Substitutions in a minibinder against a Streptomyces limonene-1,2-epoxide hydrolase family protein

Target sequence: MPRPTPGDRDGETAPSRRRSRPAGPINTRSDQPREEPDGEPDRGSAQVCAAWSDNAGAAELAAFFTDDAIYHNIPLAPITGREAIANTITSFIRPGPPGIEHIEFRVINIAANGPIVMTERVDVFKLPDKSFELPVMGTFEVTDGKINAWRDSFDMNQFTSRMG

Starting binder: DELYESLKKDRKRLEKEVKEFKKEQKGKGNGVDINRVEFLMYLFESAFEKGKLENAKKFAKRLEKELKQ

The predicted pose of the binder on its target:
């Protein structure tokens, strides 16, 4: 399925091929579905993960979301609204217990079906005296190039056991 | 032993306070504060159940601070 990539002439439109996937030459996209959207939804979802991994500030991260977006770590209460999401993101990375210093969202596989993007990730949490990984499945819904919903599913017992 | 018993009492009290906080804040639409309090309570419970009592103490103190906001 073709993604609309204007200007392939200069080659820089070579989107990251789909995917860093290990499955090799796949990928870019995924396997799965086929009605491909533009590449935009999966590109934007990867970009927010990369920006967060690079310690982007709350205002920069907030710009990825729609005004009424919902960010939901499934075991916890959802967060609604661009500003609330930015504040919540900033509150994950702060001194004091638990004291997370950095989170890297390492995307292993990414797939899109229209405006819906799913990522298989390993998120790496760095604390002052240890680090640990957490497998996470994330789903993003994208509207007009911005995220209007982001749901992360993971094992809460695994998370708290490794954190605390 | 003395820390364990103190934290056991804290657990009982914090369970009640978190429940009350969530009810009050849900009426105000404050998902951010609820999310944080839930996260800290999960961390406290996990540390306490695993016998990591100094960590549980730290989480309980931070949870108490958040509940008073």

All structures and binding outcomes here were predicted by computer, and none was measured.

1. Val32Ile+Lys58Ala. In the starting binder, the first baseline, Val32 on helix 2 lay against target Ile79 and Ala84, and Lys58 on helix 3 against target Pro97. Carrying both substitutions, the binder was probably about as strong as the baseline. Ile32 kept only Ala84, while Ala58 still reached Pro97, suggesting that the long lysine side chain added little.

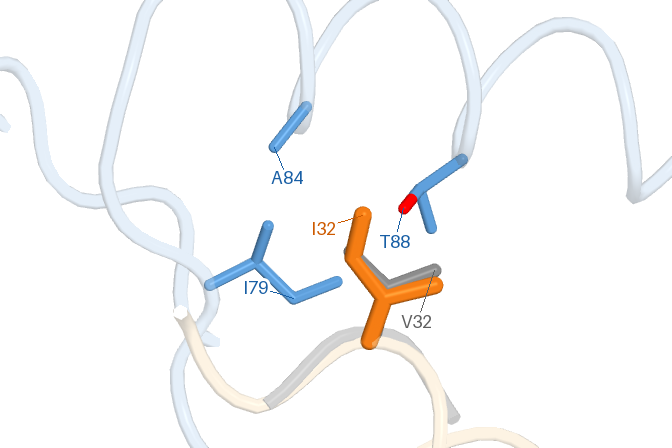
Val32Ile with target Ile79, Ala84 and Thr88, showing the old side chain in gray, the new in orange and target residues in blue. Only one of the repeated predictions is pictured each time, with dashes for its possible hydrogen bonds; the text goes by what most predictions agree on, which may be fewer bonds.

2. Phe39Val+Tyr42Trp. On helix 2, Phe39 touched target Leu76, Pro98, Met156, Phe159 and Met163, and Tyr42 shared Leu76 and Met156. The pair appeared to impair predicted binding severely. The binder could not be placed reliably, so no new contacts could be read. A short, branched valine may have underfilled this hydrophobic patch, or tryptophan may have crowded it.

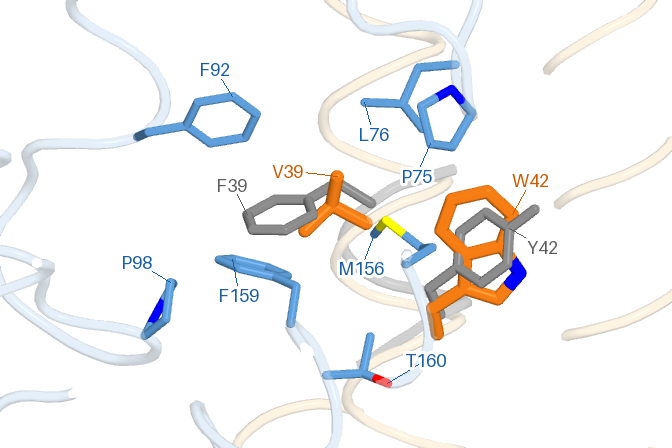
Phe39Val+Tyr42Trp with target residues including Leu76, Pro98, Met156 and Phe159.

3. Lys50Arg. Lys50, on helix 2, rested against target Ser161. By the model's reckoning, the variant was a stronger binder than the baseline, and it became the new baseline. Arg50 kept Ser161 and hydrogen-bonded to the backbone of Gly164, the target's last residue. Binder Lys52 lost its own bond to Gly164, while binder Asn55 gained a contact there. Arginine's longer reach and multiple hydrogen-bond donors probably suited this chain end.

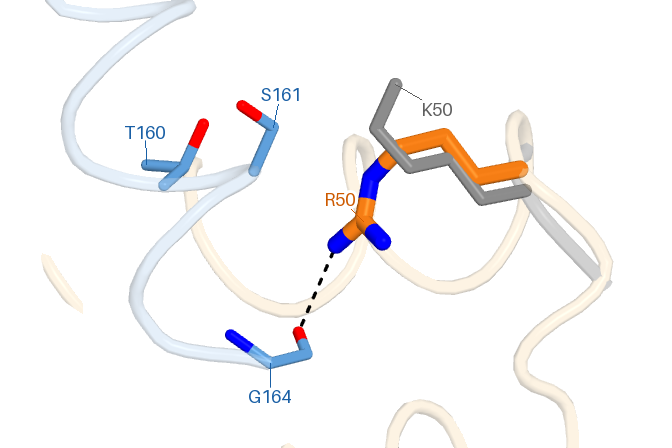
Lys50Arg with target Thr160, Ser161 and Gly164.

4. Asp1Ser+Phe59Tyr. Asp1 had no lasting contact with the target, while Phe59 on helix 3 touched target Pro97, Pro98 and Gly164. When binding was assessed, this design was predicted to bind more strongly than the baseline, and both substitutions were carried forward. Tyr59 kept Pro97 and hydrogen-bonded to the Gly164 backbone. With Ser1 still off the interface, the added hydroxyl was the likelier cause, though it was not tested alone.

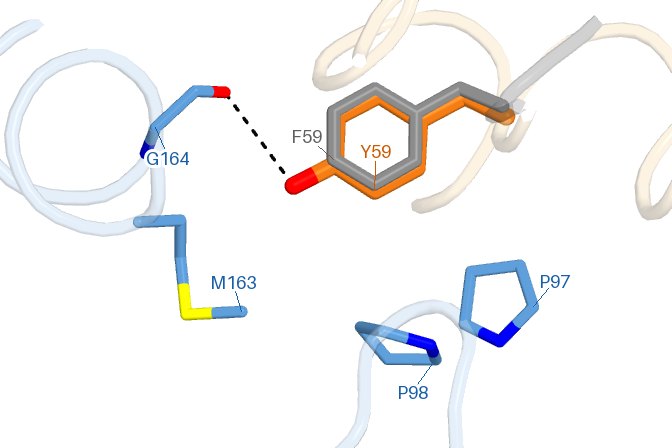
Phe59Tyr with target Pro97, Pro98, Met163 and Gly164.

5. Lys58Ala+Lys61Glu. On helix 3, Lys58 only grazed target Pro97, and Lys61 made no persistent contact. With these substitutions, the binder was expected to be much the same in strength as the baseline. Neither new residue engaged the target further, and binder Arg62 stopped packing against Pro97. Positive charge at these two peripheral positions seemed dispensable.

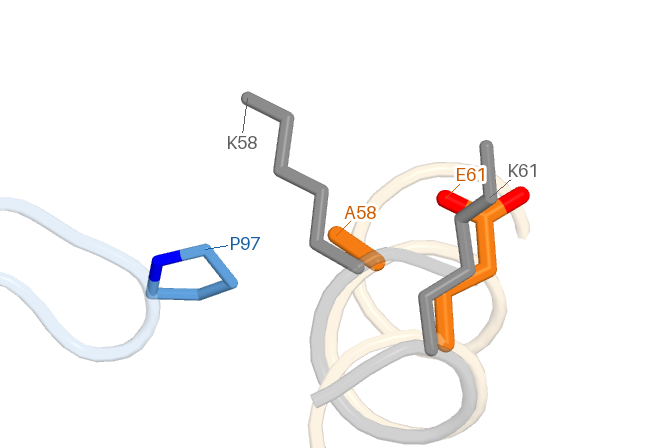
Lys58Ala+Lys61Glu with target Pro97.

6. Tyr42Thr+Arg62Asn. Tyr42 lay against target Leu76 and Met156. Arg62, on helix 3, touched target Pro97, bonded to its backbone and sat near the like charge of target Arg94. Together the substitutions appeared to weaken modelled binding greatly. Thr42 touched target Met156 and Thr160 but not Leu76, and Asn62 kept only the backbone bond. Threonine was perhaps too short to cover this surface, although either substitution could have contributed.

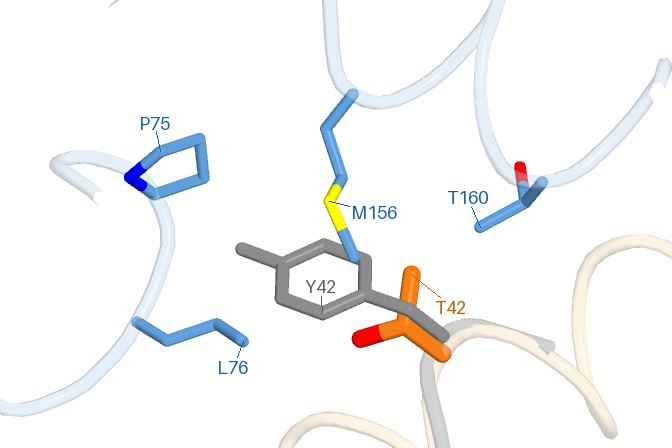
Tyr42Thr with target Pro75, Leu76, Met156 and Thr160.

7. Glu38Tyr+Tyr59Leu. Glu38, on helix 2, touched target Leu76 and bonded to the backbone of target Ala77, while Tyr59 engaged target Pro97 and Gly164. The model rated this variant a far weaker binder than the baseline. Tyr38 kept only Leu76, Leu59 had no stable contact, and binder Asn55 left Gly164. New contacts from binder Asn30 to target Thr80 and Ala84, and from Tyr42 to target Pro75, apparently did not compensate. A loosened helix 3 was one plausible cause.

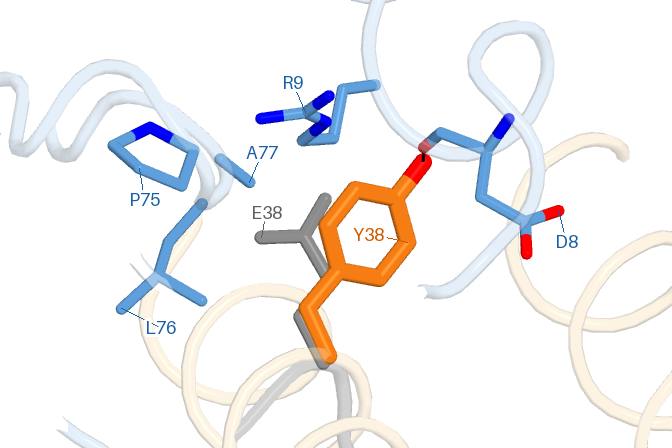
Glu38Tyr with target Asp8, Arg9, Pro75, Leu76 and Ala77, the old binder overlaid on the new pose.

8. Glu38Val. This design changed only Glu38, the partner of target Leu76 and Ala77. Assessed against the target, it was predicted to bind about as strongly as the baseline. Val38 kept Leu76 but lost the Ala77 bond. Binder Ile34, Asn35 and Phe39 lost packing along the same target loop, while binder Asn30 gained target Ala84. The bond seemed dispensable, so the drop in design 7 more likely came from Leu59 or the bulk of Tyr38.

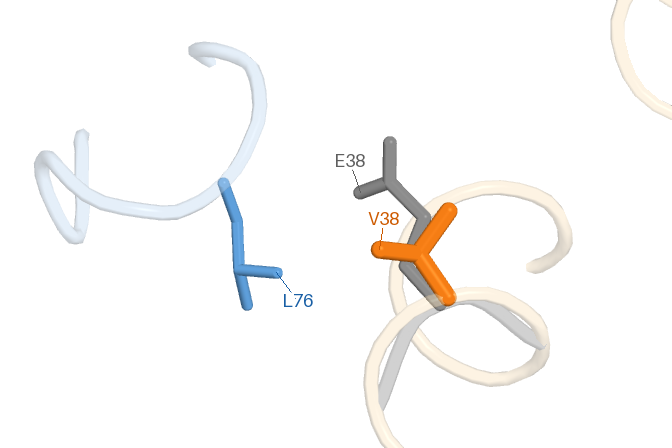
Glu38Val with target Leu76, the old binder overlaid on the new pose.

9. Ser46Asn. Ser46, on helix 2, touched and hydrogen-bonded to target Thr160. Carrying Ser46Asn, the binder was probably no stronger or weaker than the baseline. Asn46 touched and bonded to both target Thr160 and Ser161, while binder Arg62 lost its packing against target Pro97. The extra hydrogen bond may simply have replaced one to water.

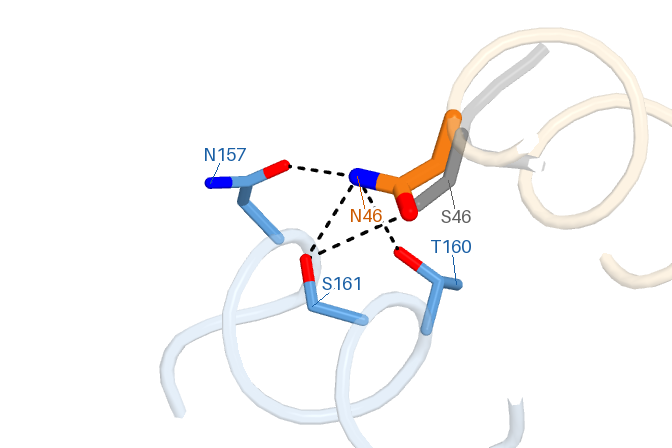
Ser46Asn with target Asn157, Thr160 and Ser161.

10. Lys58Arg. Lys58 made only glancing contact with target Pro97. The substitution appeared to have no real effect on predicted binding. Arg58 was just as marginal, and binder Arg62 again lost its packing against Pro97. Position 58 probably lay too near the edge of the interface for its side chain to matter.

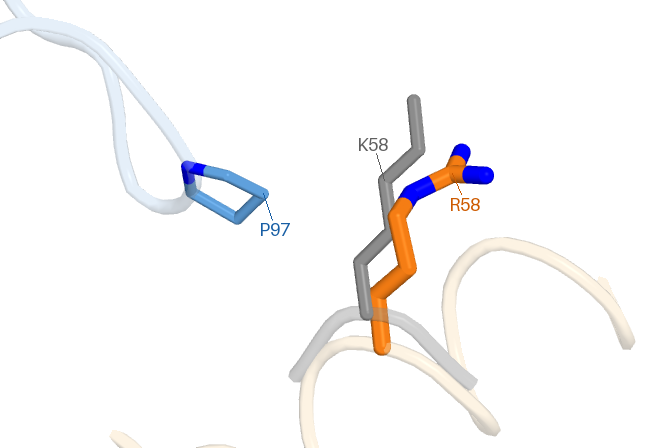
Lys58Arg with target Pro97.

11. Asn35Met+Arg50Tyr. Asn35, on helix 2, sat against target Leu76 and Ile79 and bonded to the target's Ala77 backbone, while Arg50 engaged target Ser161 and Gly164. By the model's estimate, the variant was a much weaker binder than the baseline. No trustworthy arrangement of the complex emerged. Both replaced side chains had bonded to target backbone, and losing these anchors may have been costly, but their shares could not be separated.

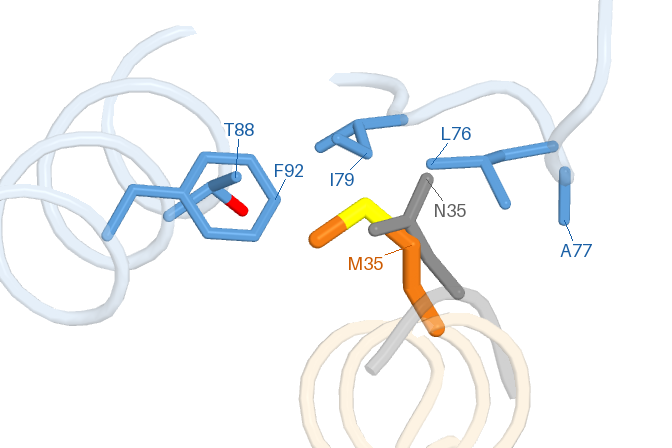
Asn35Met with target Leu76, Ala77, Ile79, Thr88 and Phe92.

12. Val32Thr+Leu43Ile. On helix 2, Val32 touched target Ile79, and Leu43 touched target Thr160 and Met163. The pair appeared to impair computed binding. Thr32 exchanged Ile79 for a hydrogen bond to target Thr88, and Ile43 kept Thr160 but exchanged Met163 for target Pro98. Poorer hydrophobic fit could have been responsible, as could isoleucine's lower preference for helices.

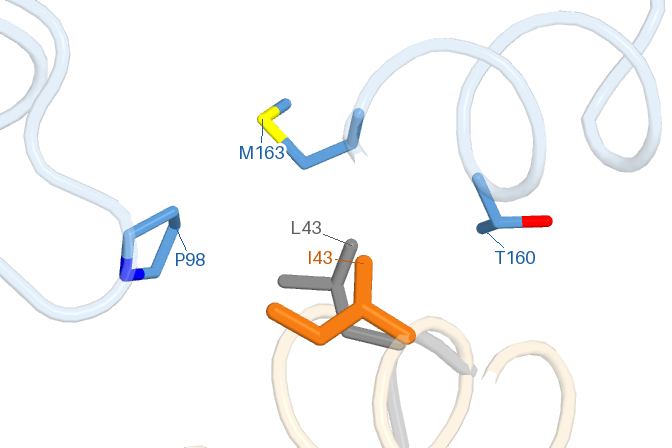
Leu43Ile with target Pro98, Thr160 and Met163.

13. Arg36Pro. Arg36, on helix 2, just brushed target Ser91. In the assessment of binding, the variant was predicted to hold about as strongly as the baseline. Pro36 made no lasting contact, binder Asn30 gained target Thr80 and Ala84, and binder Arg62 lost its bond to target Pro97. Proline usually disrupts helices, and the contacts did not clearly explain why it was tolerated.

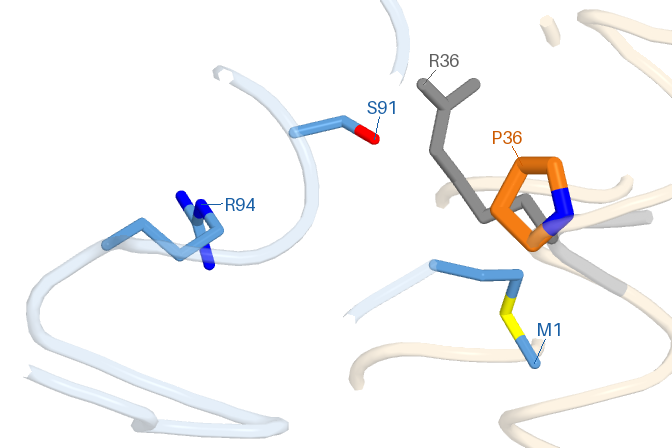
Arg36Pro with target Met1, Ser91 and Arg94.

14. Gly31Tyr+Arg62Gly. Gly31, early in helix 2, skimmed target Ala77, Pro78 and Ile79, while Arg62 engaged target Pro97 near target Arg94. Carrying this pair, the binder was probably on a par with the baseline. Tyr31 stayed marginal and Gly62 only grazed Pro97. However, binder Arg36 bonded to the backbones of target Ser91 and Pro97, and binder Leu40 reached Pro97. These gains, with less charge repulsion, may have offset the loss.

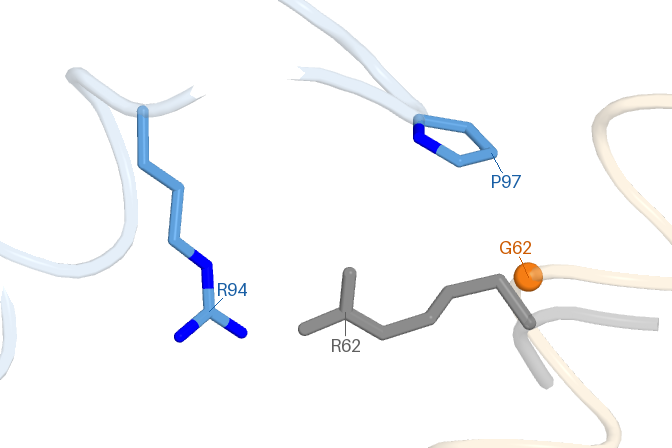
Arg62Gly with target Arg94 and Pro97.

15. Tyr42Arg+Ala47Asn. On helix 2, Tyr42 covered target Leu76 and Met156, and Ala47 scarcely reached target Gly164. The substitutions appeared to leave predicted binding about unchanged. Arg42 kept Met156 and bonded to the target's Pro75 backbone. Asn47 bonded to the Gly164 backbone, where packing by binder Tyr59 replaced that by Asn55. Arginine's long side chain may have stood in for the ring, or Asn47 may have masked a loss.

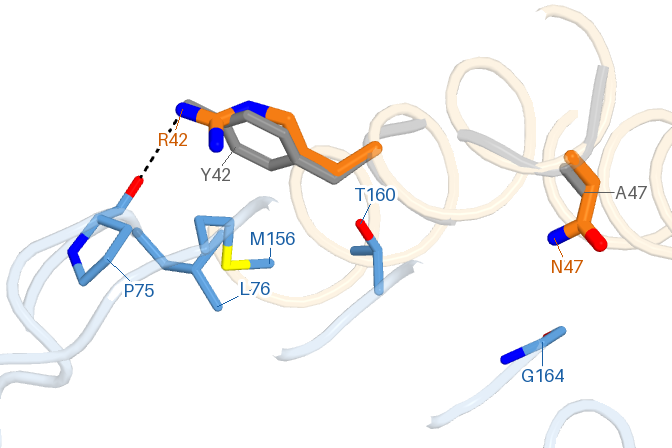
Tyr42Arg+Ala47Asn with target Pro75, Leu76, Met156, Thr160 and Gly164.

16. Ser46His. Ser46 sat against target Thr160 and hydrogen-bonded to it. As the model judged it, the variant was a weaker binder than the baseline. His46 touched target Thr160 and Ser161 without bonding to either, and binder Arg50 lost Ser161. Since asparagine had been tolerated, the larger ring probably both missed the bond and crowded its neighbour.

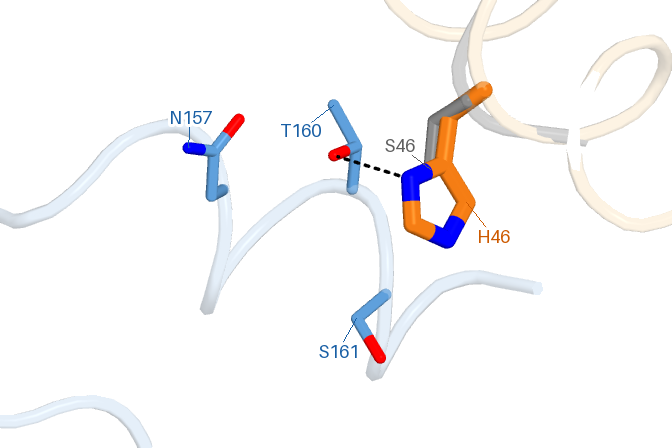
Ser46His with target Asn157, Thr160 and Ser161.

17. Phe39His+Ser46Val. Phe39 lay among target Leu76, Pro98, Met156 and Phe159, and Ser46 bonded to target Thr160. Evaluated for binding, this design was predicted to hold far less strongly than the baseline. Its placement was too uncertain to give contacts. Polar histidine probably suited the hydrophobic patch poorly, and valine could not supply serine's hydrogen bond, so either may have mattered.

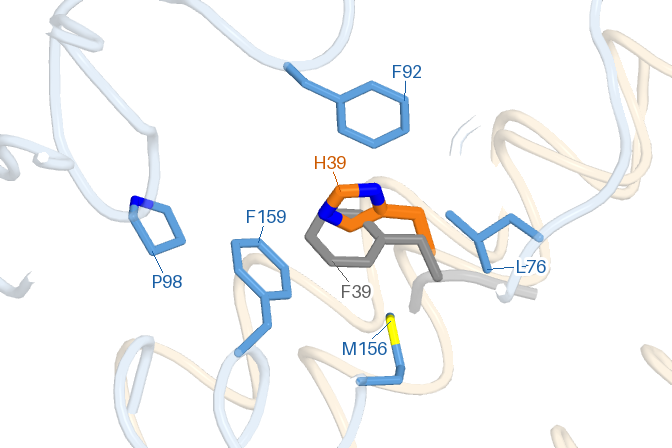
Phe39His with target Leu76, Phe92, Pro98, Met156 and Phe159.

18. Glu2Ala+Phe39Leu. Glu2, on helix 1, had no regular target contact, while Phe39 touched target Leu76, Pro98, Met156 and Phe159. Carrying both substitutions, the binder was probably stronger than the baseline, which it replaced. Ala2 stayed off the interface and Leu39 kept only Leu76, but binder Arg36, Leu40 and Arg62 all gained target Phe92, as binder Val32 left target Ile79. The smaller, helix-friendly leucine may have let the binder settle against Phe92, though its effect was not isolated.

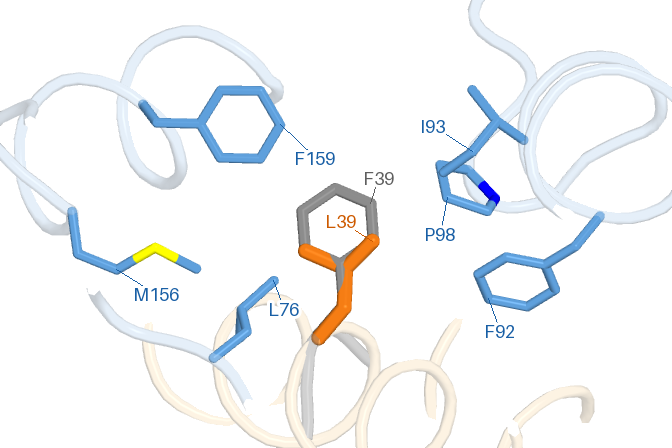
Phe39Leu with target Leu76, Phe92, Ile93, Pro98, Met156 and Phe159.

Design 18 was the best overall, carrying Asp1Ser+Glu2Ala+Phe39Leu+Lys50Arg+Phe59Tyr. It was predicted to bind far more strongly than the starting binder, through a confidently modelled interface.

Final binder: SALYESLKKDRKRLEKEVKEFKKEQKGKGNGVDINRVELLMYLFESAFERGKLENAKKYAKRLEKELKQ

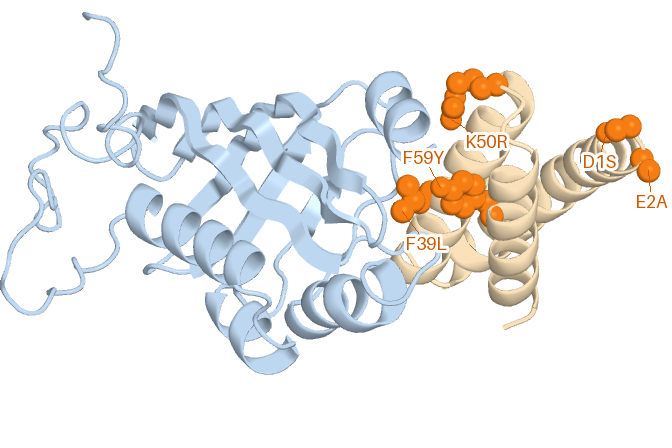
The whole final complex, with the target in pale blue, the binder in pale orange and side chains that differ from the start as orange spheres.

The predictions favored a hydrophobic centre on binder helix 2, with Leu39 and Tyr42 against target Leu76, Tyr42 also against target Met156, and Leu43 against target Pro98, Thr160 and Met163. Binder Arg36, Leu40 and Arg62 met target Phe92. Fit seemed to matter more than size at position 39, where the best design had leucine.

Around that centre, they favored side chains that hydrogen-bond to the target, mostly to its backbone: Asn35 to target Ala77, a small polar residue at 46 to target Thr160, Arg50 to the target's C-terminal stretch, and Tyr59 to target Gly164 while resting against Pro97. Binder positions 31, 36, 58 and 61 tolerated change, as did 38 with valine and, in paired substitutions, 42 with arginine and 62 with glycine.

The predictions disfavored histidine at binder position 46. They also argued against valine or histidine at 39, threonine or tryptophan at 42, and binder Thr32, Met35, Tyr38, Ile43, Val46, Tyr50, Leu59 and Asn62, although each of these was seen only alongside a second substitution.